# Mutating a nanobody against Yarrowia profilin

The target was a profilin from an unclassified Yarrowia yeast, a member of a family of small actin-binding proteins.

Target sequence: MSEIAKALDAMLQDSGELSGAIAMRPDYLCIGARGCAVPKDASHFAEAEKLFDADGCVSIDFKDYLVTLQKGQGVIIGVYRPK

Starting nanobody: QVKLQQSGGGLVQPGGSLRLSCAASESIPKLYTMGWYRQAPGNQRELVATITDGGRTDYADSVKGRFTISRDNAKNTVYLQMNNLEPGDTAVYYCNLKVPLREGISAFYWGQGTQVTVSS

Structure prediction before any mutation:
């Protein structure tokens, strides 16, 4: 049982607005995906590495979703919201 | 580390003018579009004007001839000159910056919003 998997499940349960969530290592290797998120999405998000703002955040127009990436301590979390 | 900082706005009588500014905190790739959107209470956010890196502009029909978008690439800043303001222009105005990535994916940034109120 992964701590990451529990965290992603909790995020989706706590917010009715999220359609999916993804957790990635700093090198964009996917370590968890839930809902509409799939592991392959991580390779697309690597393209945004140099675009994170001062708060460690970047917003991405991705397919049918608006995805927000947030850098944390050793992890990057992406949350998916419907457009 | 990109951040959009807006300035300008305020309260003005019908027929008046305002100028909005939006500055990006850092240099950004030349292939990006900046624009202005607005949102009145109870309404969806709507496009007002856009300007490409090359200077091509586009406007919502409701503001054509009254609003002018411009940009200063040296300062990473976009401006919206709003003339002949009407009560219907009352809204929170948001600056937007969109950076294309590969294969139709893009990063985007929103400014914090500035209130424009047109009231007699």

The site combined a helical stretch (H44, F45, E47, A48, L51), a strand (V58 through F62) and neighboring residues such as K63 and L66. The nanobody, our first lead, met it mainly through its CDR3 loop. Numbering is sequential along each chain, with no antibody scheme: below, residues 44 to 66 are profilin's and all others are the binder's. Every structure and outcome here was computed, and none was measured.

## Y109->D

Versus the current lead, Y109->D was predicted to be a far weaker binder. Y109 had hydrogen-bonded to the backbone of profilin's L51, and the variant had no reliable pose. A short, charged aspartate may be a poor substitute beside that leucine.

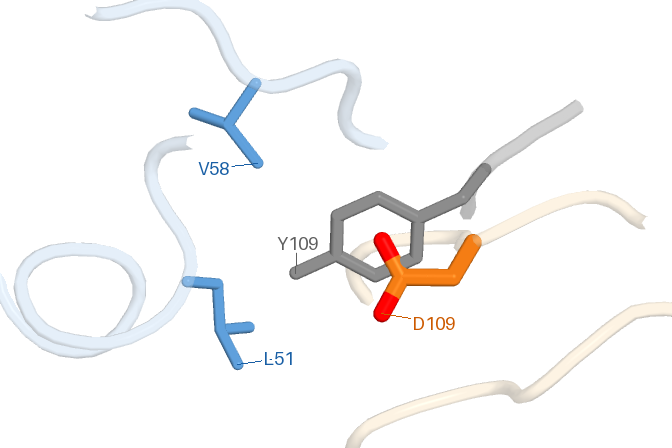
Y109->D near profilin's L51 and V58, with the old side chain gray, the new one orange and target residues blue. Each close-up shows one of several predicted models, with close polar atoms joined by dashes; the text counts only contacts that most of the models share.

## F108->W

F108->W was expected to leave the binder much less able to bind. F108 had rested against profilin's S59, I60, D61 and L66, its backbone hydrogen-bonded to S59. No dependable complex emerged with tryptophan, whose larger ring may not fit.

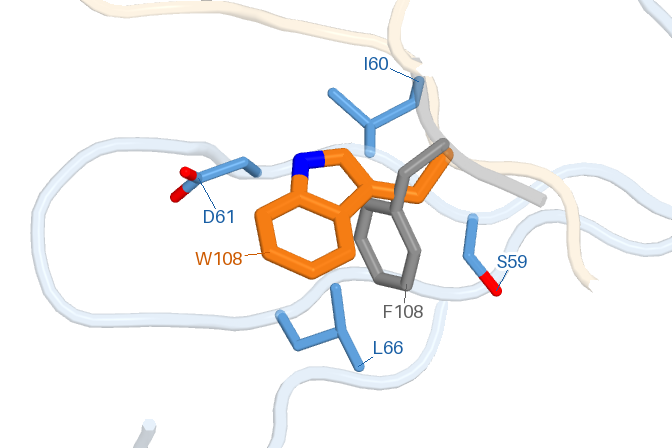
F108->W with profilin's S59, I60, D61 and L66.

## S106->G and F108->M

There was reason to expect much weaker binding from S106->G with F108->M. Both original residues had formed backbone hydrogen bonds to profilin's strand, at D61 and S59 respectively. The variant could not be placed convincingly, and either mutation could be responsible.

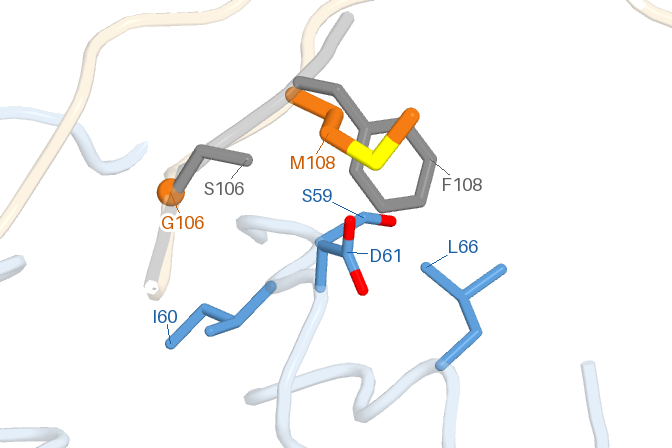
S106->G and F108->M with profilin's S59, I60, D61 and L66.

## P100->F and L101->I

The short version for P100->F with L101->I: better predicted binding. Position 100 made no lasting contact before or after. L101 had touched only profilin's E47, whereas I101 also reached the nonpolar A48 and L51. Nearby, K98 settled against D61, and R102 traded its packing against E47 for a hydrogen bond to H44.

Broader hydrophobic contact could explain the gain, though losing proline may also have reshaped the loop. Both mutations were carried forward.

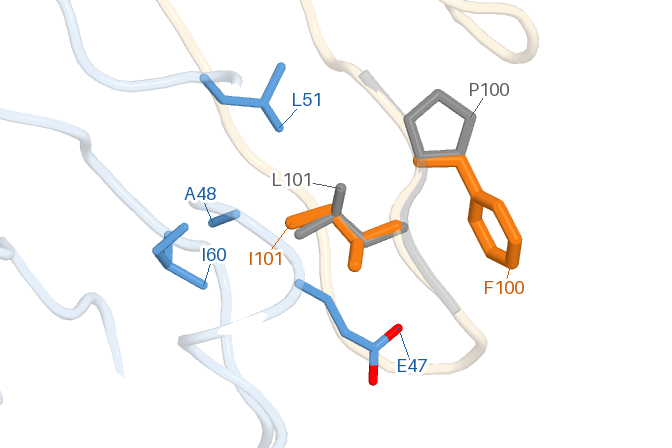
P100->F and L101->I with profilin's E47, A48, L51 and I60.

## S106->T

With S106->T in the binder, predicted affinity roughly held. Threonine kept the backbone hydrogen bond to profilin's D61, which needs no particular side chain. K98 lost its packing and salt bridge with D61, at no evident cost. The lead kept serine.

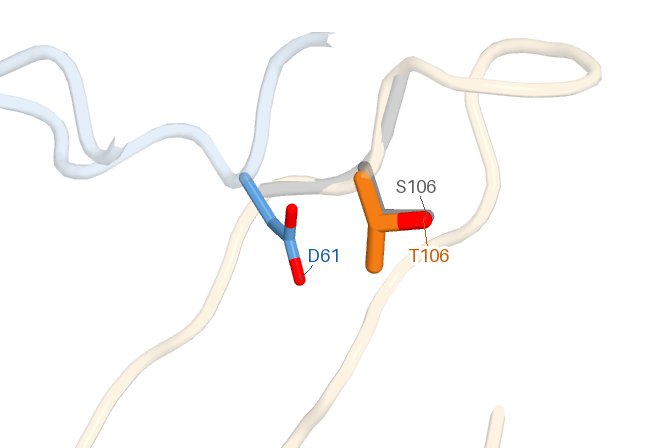
S106->T with profilin's D61.

## R102->P

Against the current lead, R102->P was computed to bind far more weakly, and its pose was uncertain. Arginine had supplied a salt bridge to profilin's E47 and a hydrogen bond to H44. Proline can offer neither and also constrains the backbone.

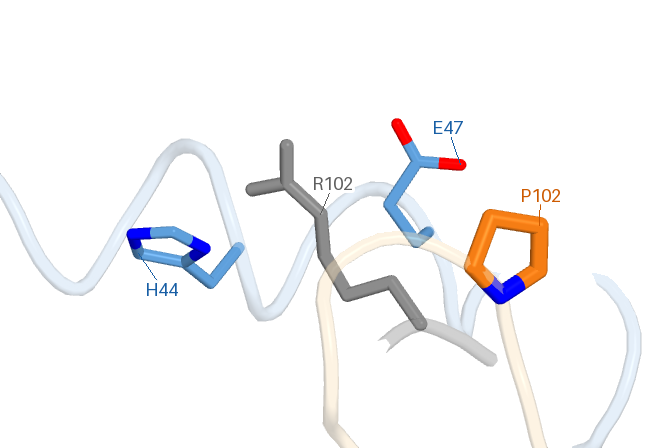
R102->P with profilin's H44 and E47.

## F108->G

F108->G was predicted to leave the binder much less able to bind, with no trustworthy pose. Glycine removed the side chain covering profilin's strand and L66, and its flexibility may have loosened the backbone pairing with S59.

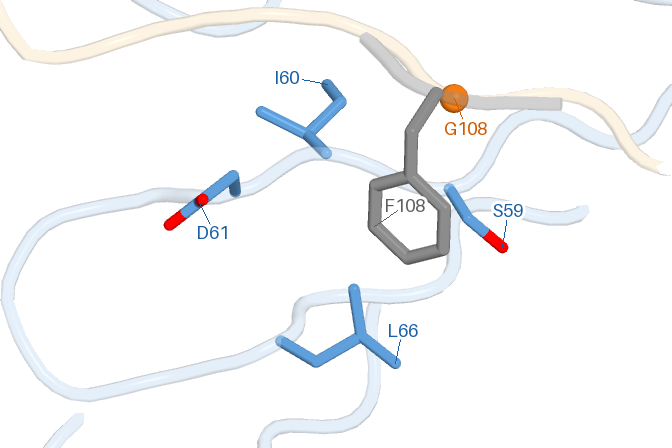
F108->G with profilin's S59, I60, D61 and L66.

## I105->K

There was reason to expect that I105->K made binding far weaker. I105 had nestled against profilin's H44 and F62, and the variant found no convincing placement. Burying a charge among those rings would plausibly be costly.

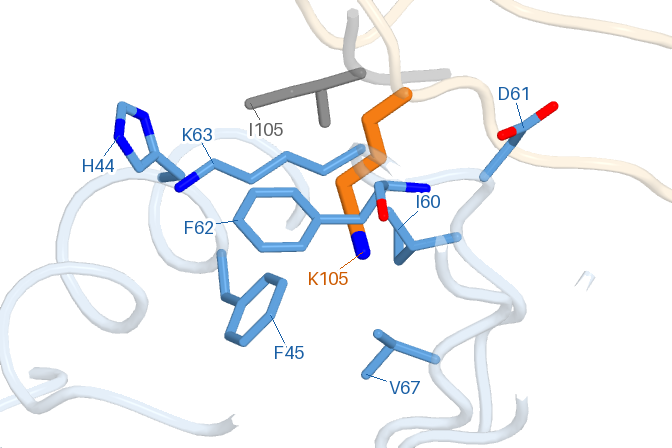
I105->K laid onto the earlier design's pose, near profilin's H44, F45, I60 and F62.

## I105->M

The short version for I105->M: binding was predicted to be stronger. Methionine kept isoleucine's contacts with profilin's H44 and F62 and added F45 and I60. Long and flexible like lysine, but uncharged, it apparently reached deeper into the hydrophobic patch between helix and strand. This variant became the current lead.

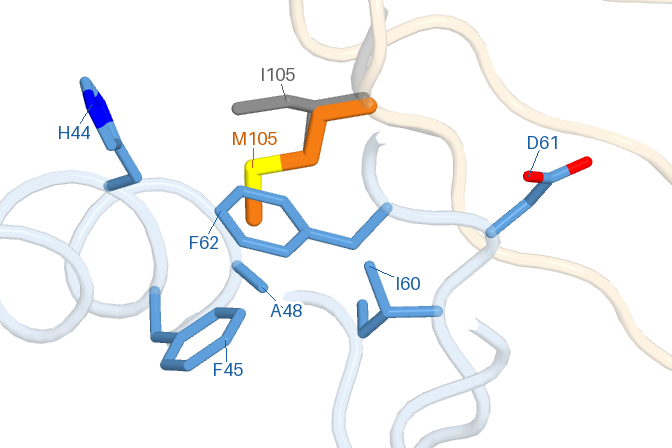
I105->M with profilin's H44, F45, I60 and F62.

## P29->I

With P29->I in place, modelled affinity stayed about level. This CDR1 proline had only grazed profilin's L51, and isoleucine made no lasting contact, so little seemed at stake. Proline stayed.

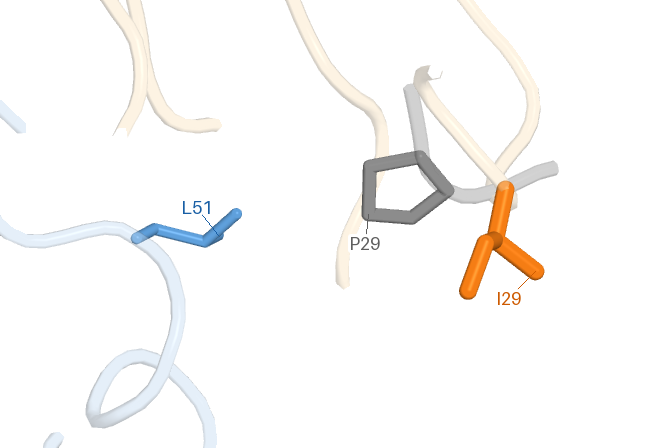
P29->I near profilin's L51.

## P29->M and V99->W

Versus the current lead, P29->M with V99->W was predicted to be the weaker binder. M29 lost proline's faint contact. V99 had sat against profilin's L51, but tryptophan only brushed it, and I101 came away from E47 and A48. The bulky ring may have displaced the loop, although it was not tested alone.

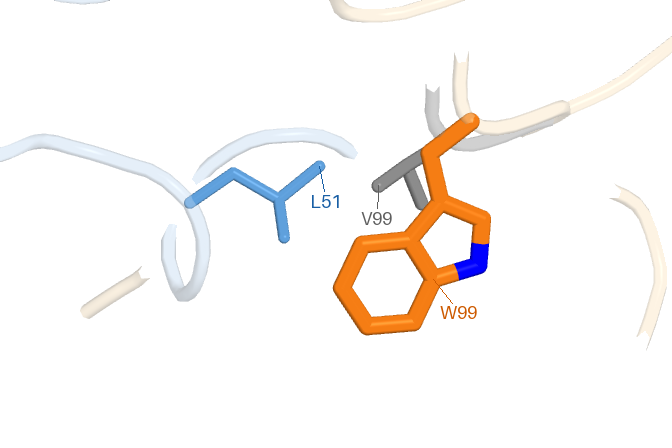
V99->W with profilin's L51.

## K98->R and G104->W

K98->R with G104->W was expected to leave the binder better able to bind. Arginine kept the salt bridge to profilin's D61 but lost lysine's packing there. W104 retained glycine's backbone hydrogen bond to K63 and added a large ring against H44, F62 and K63. A107 gained contact with L51, while R102 lost its bond to H44.

The surface newly covered by tryptophan is an appealing explanation, but neither mutation was isolated. Both joined the lead.

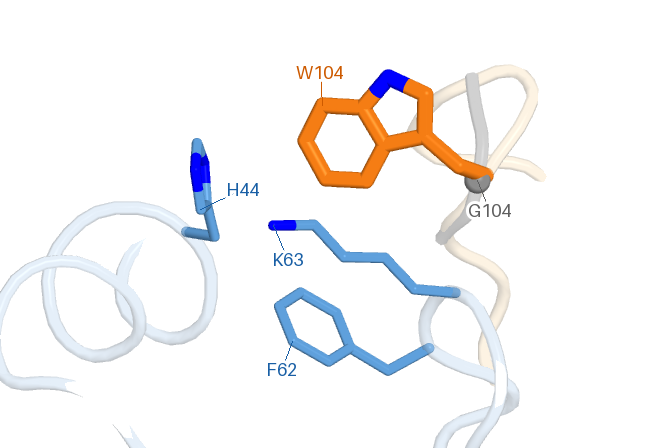
G104->W with profilin's H44, F62 and K63.

## V99->D

There was reason to expect far weaker binding from V99->D. Aspartate lost valine's contact with profilin's L51, and the pose shifted, separating Q1 from A54, I101 from E47 and A107 from L51. A charge probably suited this greasy spot poorly.

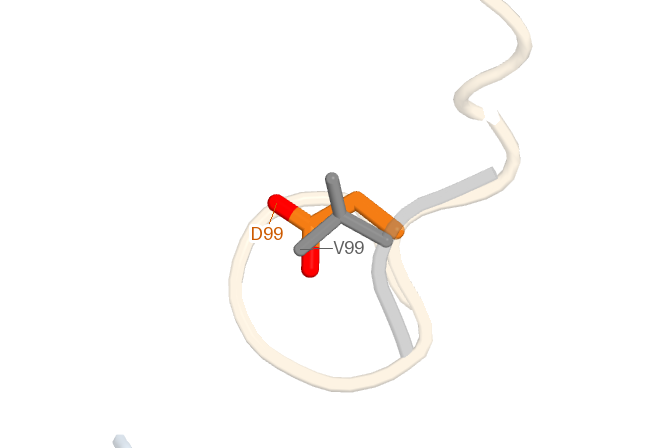
V99->D, with the old binder laid onto the new pose and no target residue near enough to draw.

## R102->H and F108->L

The short version for R102->H with F108->L: little or no predicted change. Histidine replaced the salt bridge to profilin's E47 with a hydrogen bond and close packing. Leucine kept the backbone bond to S59 but otherwise lay against only D61. Q1 gained a hydrogen bond to A54's backbone, and V99 left L51.

Gains may have offset losses, but evidently neither arginine nor phenylalanine was indispensable in this combination. The lead was unchanged.

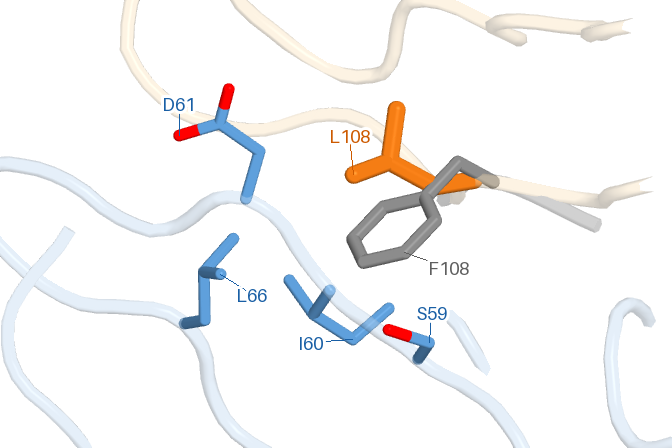
F108->L with profilin's S59, I60, D61 and L66.

## R98->Y and A107->F

When R98->Y and A107->F went in, predicted affinity fell sharply. Tyrosine lay against profilin's D61, with a hydrogen bond replacing the salt bridge. Alanine had touched only L51, while F107 also reached E47, A48, V58 and I60. However, V99 lost L51, and I101 lost both A48 and L51. The new ring may have crowded out its neighbors, or the missing charge may have mattered.

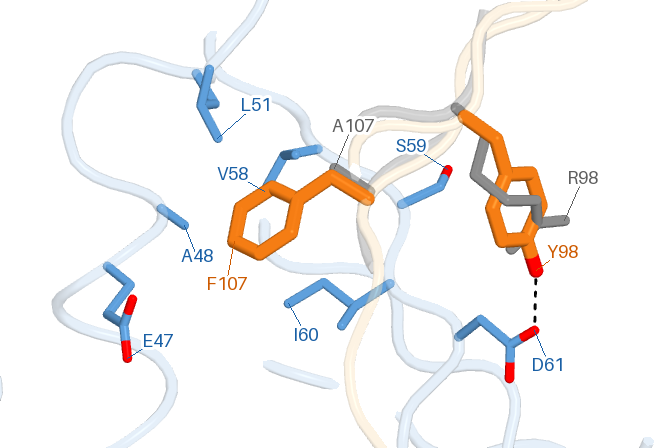
R98->Y and A107->F with profilin's E47, A48, L51, V58, I60 and D61.

## E26->Q and I101->Y

Compared with the current lead, E26->Q with I101->Y was computed to bind far more weakly. In CDR1, Q26 skimmed profilin's K50, where glutamate had made no lasting contact. Y101 met E47, A48 and L51 just as isoleucine had, and framework residue V2 gained L51. These contacts did not explain the drop.

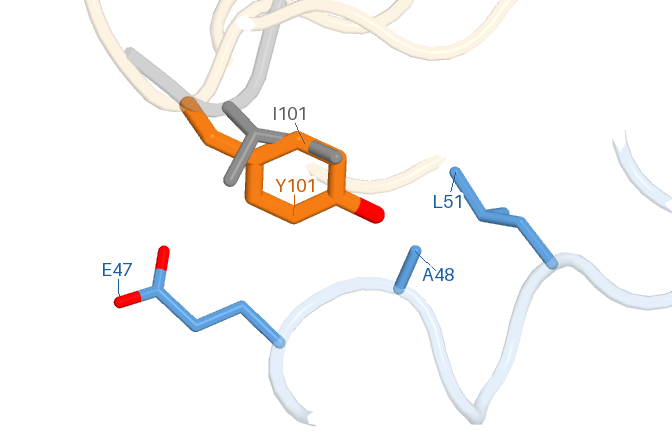
I101->Y with profilin's E47, A48 and L51.

## V99->F and M105->L

V99->F with M105->L was predicted to leave the binder much less able to bind. Like tryptophan earlier, F99 made only glancing contact with profilin's L51. Leucine kept H44 and F62 but lost methionine's reach to F45 and I60. Either loss of packing could have contributed.

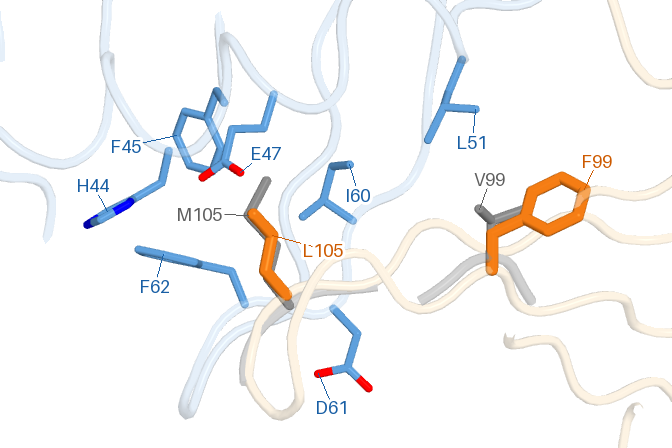
V99->F and M105->L with profilin's H44, F45, L51, I60 and F62.

## V99->I and R102->G

There was reason to expect much weaker binding from V99->I with R102->G. Isoleucine preserved valine's contact with profilin's L51, but glycine gave up the E47 salt bridge, and A107 slipped off L51. The lost link to E47 seems the likelier cause, though the pair was not separated.

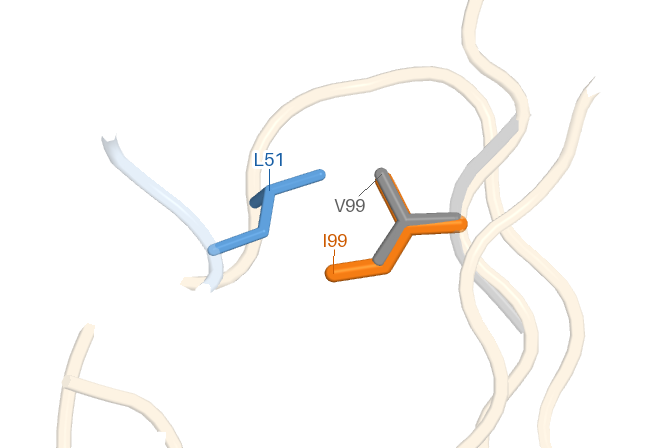
V99->I with profilin's L51.

## What this profilin wants from a binder

The best design carried K98->R, P100->F, L101->I, G104->W and I105->M. It was predicted to bind far better than the starting nanobody, with a confidently modelled interface.

Final sequence: QVKLQQSGGGLVQPGGSLRLSCAASESIPKLYTMGWYRQAPGNQRELVATITDGGRTDYADSVKGRFTISRDNAKNTVYLQMNNLEPGDTAVYYCNLRVFIREWMSAFYWGQGTQVTVSS

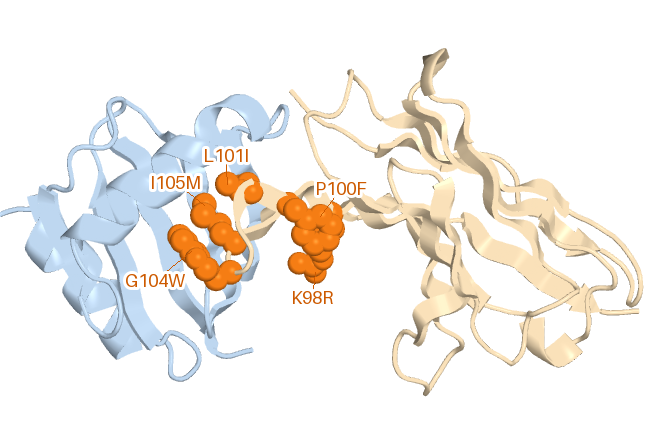
The final complex, with profilin pale blue, the nanobody pale orange and side chains that differ from the start as orange spheres.

The predictions favored a CDR3 that paired its backbone with profilin's K63, D61 and S59 through positions 104, 106 and 108, while covering nearby hydrophobic surfaces. The clearest single gain was methionine at 105, reaching F45 and I60, with tryptophan beside it at 104 in the best design. Around profilin's L51, compact nonpolar residues fared best: V99, I101 and A107, accompanied by Y109's bond to the target backbone.

Profilin's acidic residues were well served by a basic side chain at 98, facing D61, and by arginine at 102, facing E47. Position 108 suited phenylalanine, although leucine there and histidine at 102 were tolerated together.

The predictions argued against aspartate at 99 or 109, lysine at 105, proline at 102, and glycine or tryptophan at 108. Glycine at 102 and aromatic rings at 99, 101 or 107 also look best avoided, though each was seen only alongside another mutation.